# Interface replacements in a minibinder against phage regulatory protein CII

The target was phage regulatory protein CII from Bilophila.

Target sequence: MKEDTPNIGAVCQRLAKHAPSGLSAEQIAYRLGRPYNTLMSELSPLRDTHKFDVNLLIPLMRLAGSTEPLHEMARALGGVYVDFLPVSDAAHPVHGQCMASVKSFGDMMVGTAKALEDNIITSEERRELARLGYRAVGDILALLFQIDEAEARDRGRA

Starting binder: SEERRARRRRALRNLRRLLDSSSEAEQGMAFNLLRYQLRIAIANGMDDDDRQEVIDYLERKIRTSGPDDREEYEELLALARAIPR

A model of the two together, with the target as the first chain:
């Protein structure tokens, strides 16, 4: 399989037509300051006579209520994009997420030690260790999100 | 705030999309990030439509998962159902 470059224009066109925000494609075009037919032509996978202004990408994603094009770009380049989720005003204890993070990291360490008992890492073991490792990264990210929220709360309590 | 709720909704939908990805990195990070978000929603609540979207997704995920993954998604579903209405 050839390494695929996603058609980001097509992703954006589908997003404008089926926006999770509930806005119609006409409303999105209006808010972007573009005539509807112009926007659709710029985003069309079947046409390349008009070029979509890359500076409209972020506004389009905001109006549509989805960052799907950004996730597709990250995946195509071998990376991962993760949204920073806003935490509610009722803060959760940071120590609870610390314990979750320690557990996830510990699970990975135990898994690694078990896989190395026979000095052979099988394909199945590699897959399970990757699963545990990436889950631990998720917990660390969650902890960082909660720390950022706690700091912002404290700063806003002037 | 309404902006804050919209960003949460968007991020939750993106986590679900990452869980359906073939990327081990995307799946793994998204699993525990979703679990984290469900835990804070139990304490803080969640918009009822957003809660239902997560429940519907997890029910579909369980139906399409093999035995190894099914138990873990059932645990996430239990968290989602515990979110106050």
């Amino acid at each position: 399989m050839k390494e695929d470059t996603p058609n980001i224009g097509a992703v954006c066109q589908r997003l404008a037509k089926h926006a999770p925000s509930g806005l119609s494609a006409e409303q999105i075009a209006y808010r972007l300051g573009r005539p509807y037919n112009t926007l659709m032509s710029e985003l069309s996978p079947l046409r390349d006579t008009h070029k979509f202004d890359v500076n409209l990408l972020i506004p389009l994603m905001r109006l549509a209520g989805s960052t799907e094009p950004l996730h597709e770009m990250a995946r195509a380049l071998g990376g991962v994009y993760v949204d920073f989720l806003p935490v509610s005003d009722a803060a959760h204890p940071v120590h609870g997420q610390c314990m979750a993070s320690v557990k996830s990291f510990g699970d990975m360490m135990v898994g690694t030690a078990k896989a190395l008992e026979d000095n052979i890492i099988t394909s199945e073991e590699r897959r399970e260790l990757a699963r545990l490792g990436y889950r631990a990264v998720g917990d660390i990210l969650a902890l960082l999100f909660q720390i950022d929220e706690a700091e912002a709360r404290d700063r806003g309590r002037a | 705030s309404e902006e804050r709720r919209a960003r949460r909704r968007r991020a939750l939908r993106n986590l679900r999309r990452l869980l359906d990805s073939s990327s081990e990195a995307e799946q793994g990070m998204a699993f525990n990030l979703l679990r984290y978000q469900l835990r804070i929603a139990i304490a803080n609540g969640m918009d009822d439509d957003d809660r239902q979207e997560v429940i519907d997704y997890l029910e579909r995920k369980i139906r399409t998962s093999g035995p190894d993954d099914r138990e873990e998604y059932e645990e996430l579903l239990a968290l989602a159902r515990a979110i106050p209405r």

All structures and binding changes described here were predicted by computation, not observed in experiments.

## Trial 1

The binder replacements were N to I at position 14, E to K at position 26 and A to L at position 43. N14 had hydrogen-bonded to target T67 and D83, E26 had formed a salt bridge with target R75, and A43 had grazed target H92.

The variant came out far behind the start in the prediction, with no reliable binding pose. Lost hydrogen bonds and a lysine facing an arginine were plausible causes.

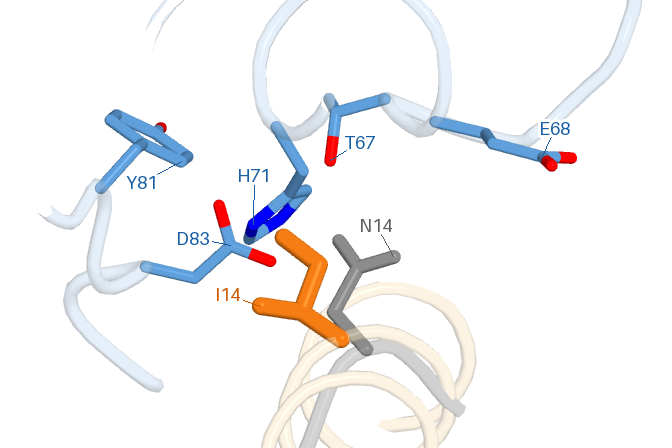
N to I at position 14, overlaid on the earlier pose, with the old side chain gray, the new one orange and target residues, including T67, H71 and D83, blue. The close-ups each come from a single predicted structure, whose polar contacts are dashed; the discussion ignores those that don't recur across predictions.

## Trial 2

This trial combined F to I at position 31, N to G at position 32 and E to Q at position 72. F31 had rested against target R135, N32 had hydrogen-bonded to target S104, D139 and the R135 backbone, and E72 had paired with target R131 and R135.

The predicted effect was negative, and the starting design remained the parent sequence. The pose was uncertain, but weaker polar interactions around target R135 may have contributed.

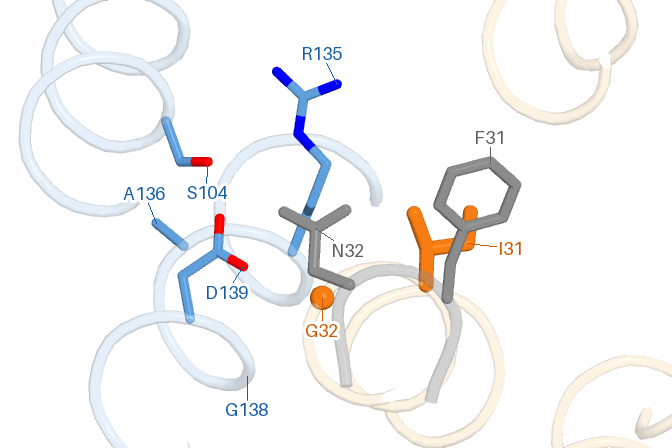
N to G at position 32 and F to I at position 31, near target S104, R135 and D139.

## Trial 3

Next came N to H at position 14, E to D at position 26 and Y to M at position 36. N14 had bonded to target T67 and D83, E26 to target R75, and Y36 had touched target Q97, A142 and Q146.

The set was predicted to be very damaging, and the binder could not be placed confidently. Aspartate kept the charge but possibly lacked the reach, although either accompanying replacement could have been responsible.

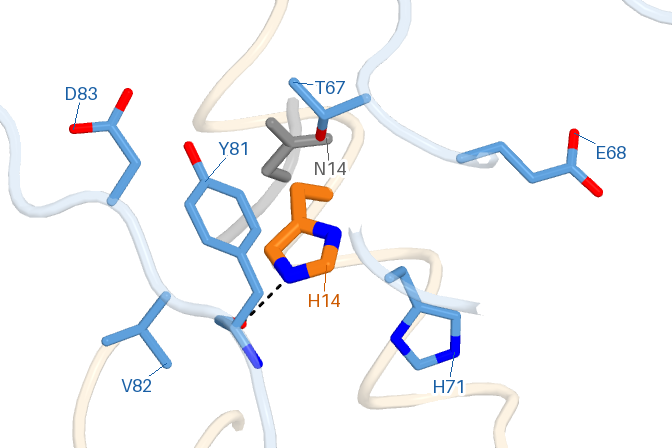
N to H at position 14, beside target T67, H71 and D83.

## Trial 4

E to Q at position 26 was paired with R to L at position 39. E26 had contacted target R75 and V80, while R39 had only brushed target H92 and A100.

The pair was inferior by the score and gave no dependable pose. Glutamine is roughly glutamate's size but neutral, so losing the salt bridge was one possible explanation.

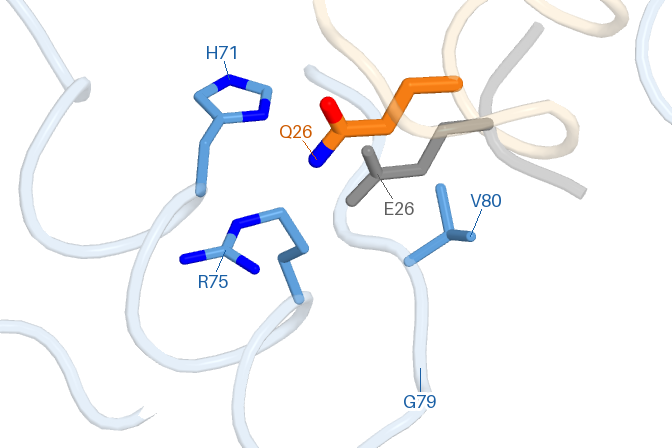
E to Q at position 26, near target R75 and V80.

## Trial 5

The binder received E to Y at position 26 and G to Q at position 28. E26 had paired with target R75, and G28 had lain just within reach of target Y134 and R135.

The prediction put this variant far behind the parent sequence. Its placement was unresolved, though lost charge and added bulk could both have hurt.

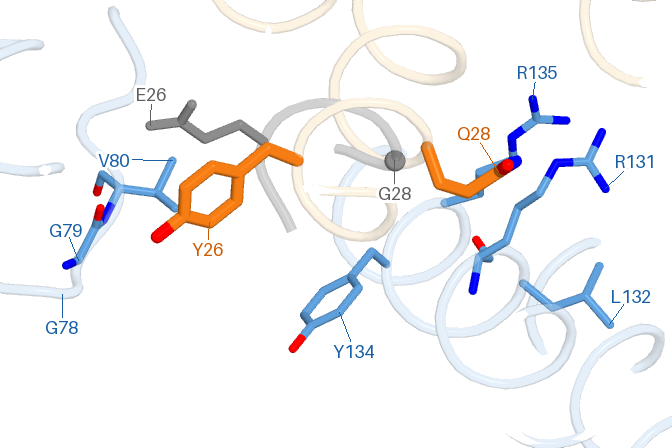
E to Y at position 26 and G to Q at position 28, overlaid on the earlier pose near target V80, Y134 and R135.

## Trial 6

The replacements were A to N at position 11, M to I at position 29 and I to N at position 40. A11 had touched target L85, M29 had sat against target V80, Y134 and V137, and I40 had met target H92.

This design came out ahead in the prediction and became the parent sequence. I29 kept the same hydrophobic neighbours, while both asparagines made only glancing contacts. The more rigid isoleucine may have suited that patch, but no replacement was tested alone.

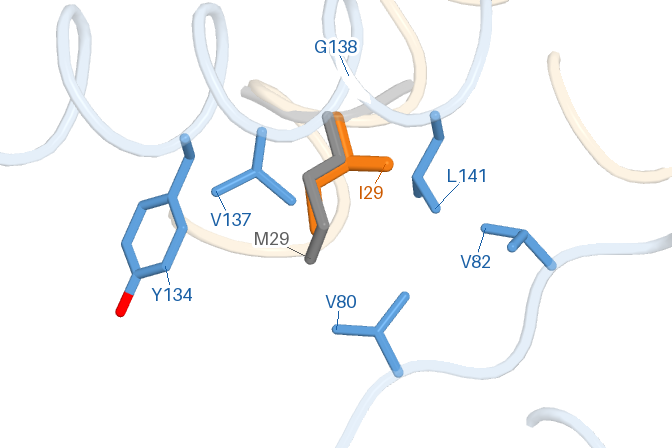
M to I at position 29, among target V80, Y134 and V137.

## Trial 7

D to E at position 69 altered a residue in the binder's fourth helix that had no lasting target contact.

It was predicted to be tolerated, with essentially no change, and was not kept. E69 also made no steady contact, which probably explained the indifference.

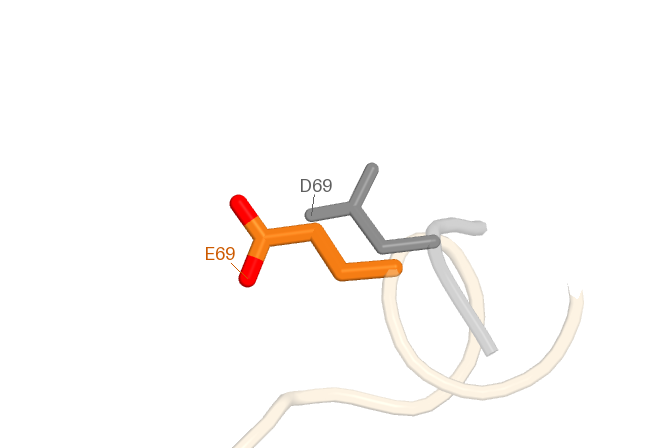
D to E at position 69, with no target residue close enough to draw.

## Trial 8

R to M at position 13 accompanied E to F at position 26. R13 had touched target P20 and hydrogen-bonded to the backbone of target G65, and E26 had held its salt bridge to target R75.

The predicted effect was strongly negative, with no trustworthy pose. Every variant that replaced E26 had fallen behind, suggesting a need for both its charge and its length, although other replacements were always present.

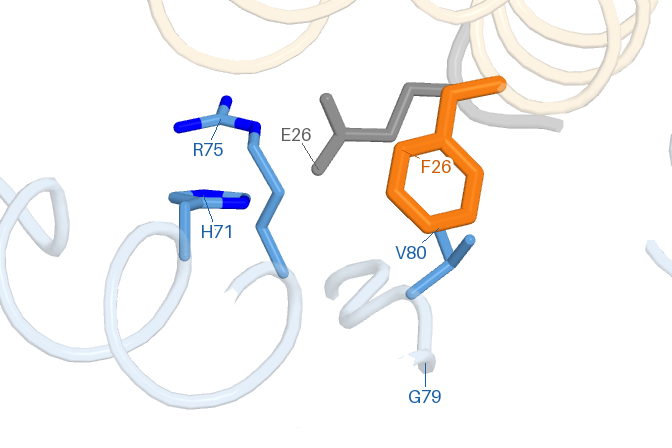
E to F at position 26, overlaid on the earlier pose near target R75 and V80.

## Trial 9

This trial introduced A to D at position 25 and N to T at position 32. A25 had leaned on target Y134, and N32 had hydrogen-bonded to target D139 and the R135 backbone.

By the score, the variant was far inferior, and its pose was uncertain. A charge beside the aromatic ring may have been costly, or threonine may have been too short to reproduce asparagine's bonds.

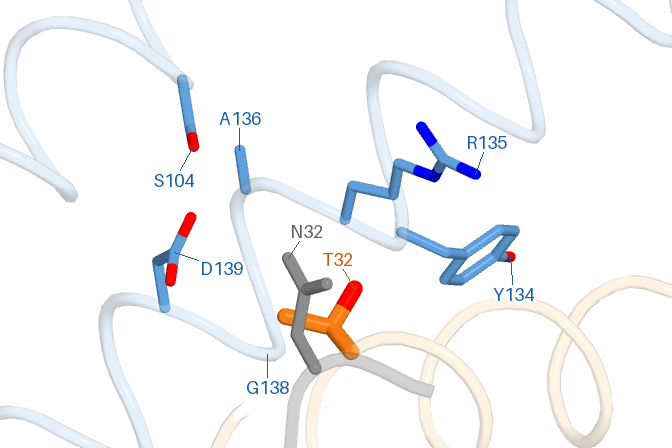
N to T at position 32, near target R135, G138 and D139.

## Trial 10

The binder's first helix received R to N at position 4 and R to Q at position 7. R4 had touched target V87 and formed a salt bridge with target D89, while R7 had skimmed target F84 and L85.

The pair was predicted to be highly advantageous and was carried forward. N4 hydrogen-bonded to target S88, Q7 settled against target L85, and binder S1 and R8 gained a backbone hydrogen bond and a salt bridge, respectively, with target D89. Shorter polar side chains perhaps let this target loop fit more closely.

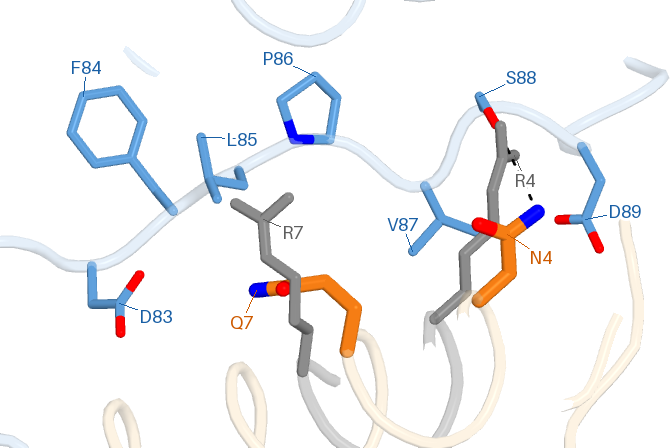
R to N at position 4 and R to Q at position 7, along target L85, V87, S88 and D89.

## Trial 11

The replacements were R to H at position 8, N to G at position 32 and Y to N at position 36. R8 had paired with target D89, and N32 had bonded to target R135 and D139. Y36 had lain against target V94, Q97, A142, F145 and Q146 and hydrogen-bonded to target E149.

The variant came out behind in the prediction. H8 made no steady contact, G32 scarcely reached the target, and N36 hydrogen-bonded to target Q97 but covered less surface. Any of these losses could have mattered.

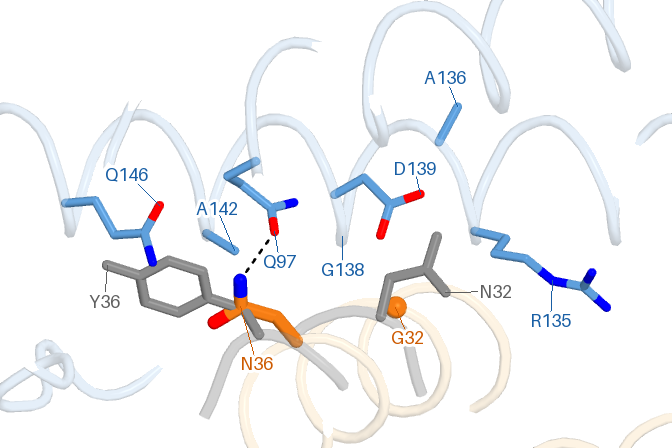
Y to N at position 36 and N to G at position 32, near target Q97, D139 and A142.

## Trial 12

I to M at position 29 was combined with Y to R at position 36. I29 had contacted target V80, Y134 and V137, and Y36 had covered the surface around target A142.

These replacements were predicted to be severely damaging and left no reliable pose. Arginine may have suited that partly nonpolar surface poorly, but the restored methionine could have shared the blame.

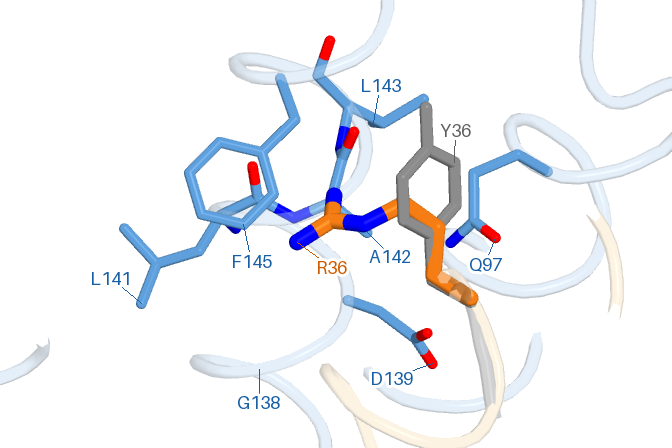
Y to R at position 36, overlaid on the earlier pose near target Q97, A142 and F145.

## Trial 13

N to G at position 32 was tested alone. N32 had nestled against target G138 while hydrogen-bonding to target D139 and the R135 backbone.

The predicted effect was strongly negative. G32 lost those bonds, and binder Y36 lost its contacts with target V94 and E149. Asparagine apparently anchored the second helix, which glycine may also have loosened. The contacts did not explain why the combinations in trials 2 and 11 suffered less.

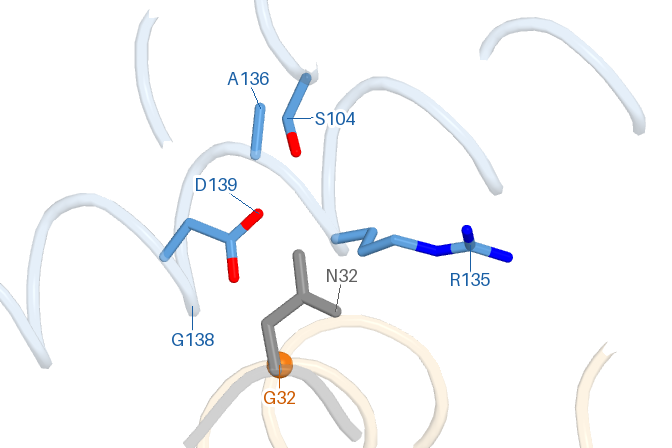
N to G at position 32, facing target R135, G138 and D139.

## Trial 14

L to F at position 18 changed a residue in the binder's first helix that had only lightly touched target H71 and Y81.

The variant was superior by the score and became the parent sequence. F18 packed against target H71, V80 and F84. Binder N14 and L15 also reached target F84, and binder R17 hydrogen-bonded to target H71. The aromatic ring probably filled space that leucine had left open.

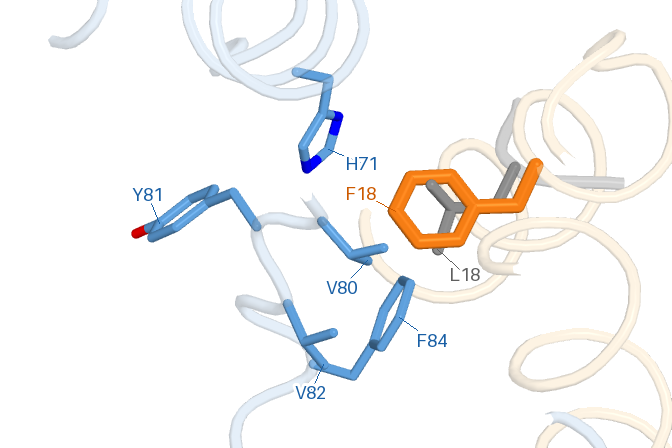
L to F at position 18, among target H71, V80 and F84.

## Trial 15

Y to N at position 36 was tested alone. Y36 had touched target V94, Q97, A142 and Q146 and hydrogen-bonded to target E149.

It came out behind in the prediction and was dropped. N36 hydrogen-bonded to target Q97 and Q146, but binder positions 36, 39 and 40 all lost contact with target V94. The new bonds apparently could not make up for tyrosine's reach and packing.

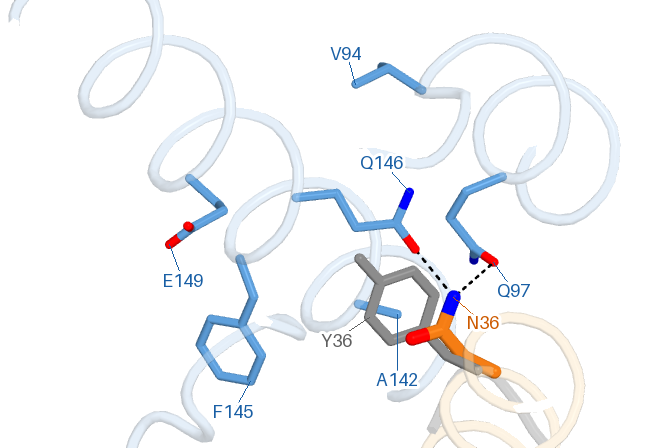
Y to N at position 36, near target V94, Q97, Q146 and E149.

## What the predictions favored

The best design came from trial 14 and finished far ahead of the start in the prediction, with a confidently modelled interface. Its new residues were N4, Q7, N11, F18, I29 and N40.

Final binder: SEENRAQRRRNLRNLRRFLDSSSEAEQGIAFNLLRYQLRNAIANGMDDDDRQEVIDYLERKIRTSGPDDREEYEELLALARAIPR

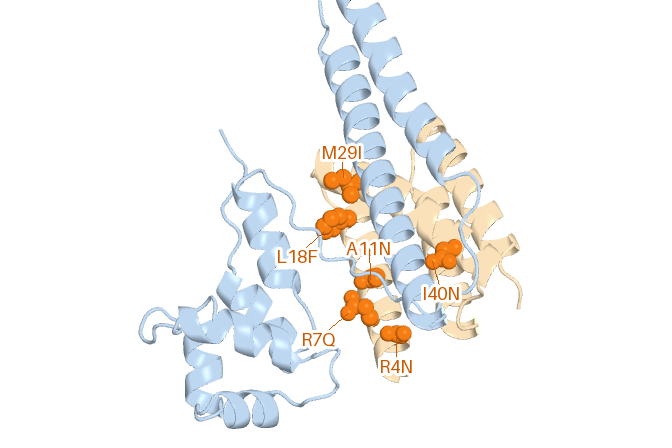
The final complex, with the target pale blue, the binder pale orange and side chains differing from the start as orange spheres.

Single replacements gave the clearest guidance. The predictions favored phenylalanine at binder position 18 against target H71, V80 and F84, asparagine at 32 bonding to target R135 and D139, and tyrosine at 36 spanning target V94, A142 and E149.

Combined replacements more tentatively favored glutamate at binder position 26 opposite target R75, isoleucine at 29 on the hydrophobic patch around target V137, and neutral polar residues at 4 and 7, with binder R8 pairing with target D89.

The changes to avoid, by these predictions, were removing the side chain at 32, trading the ring at 36 for a small polar group and, less certainly, altering the charge or length of E26.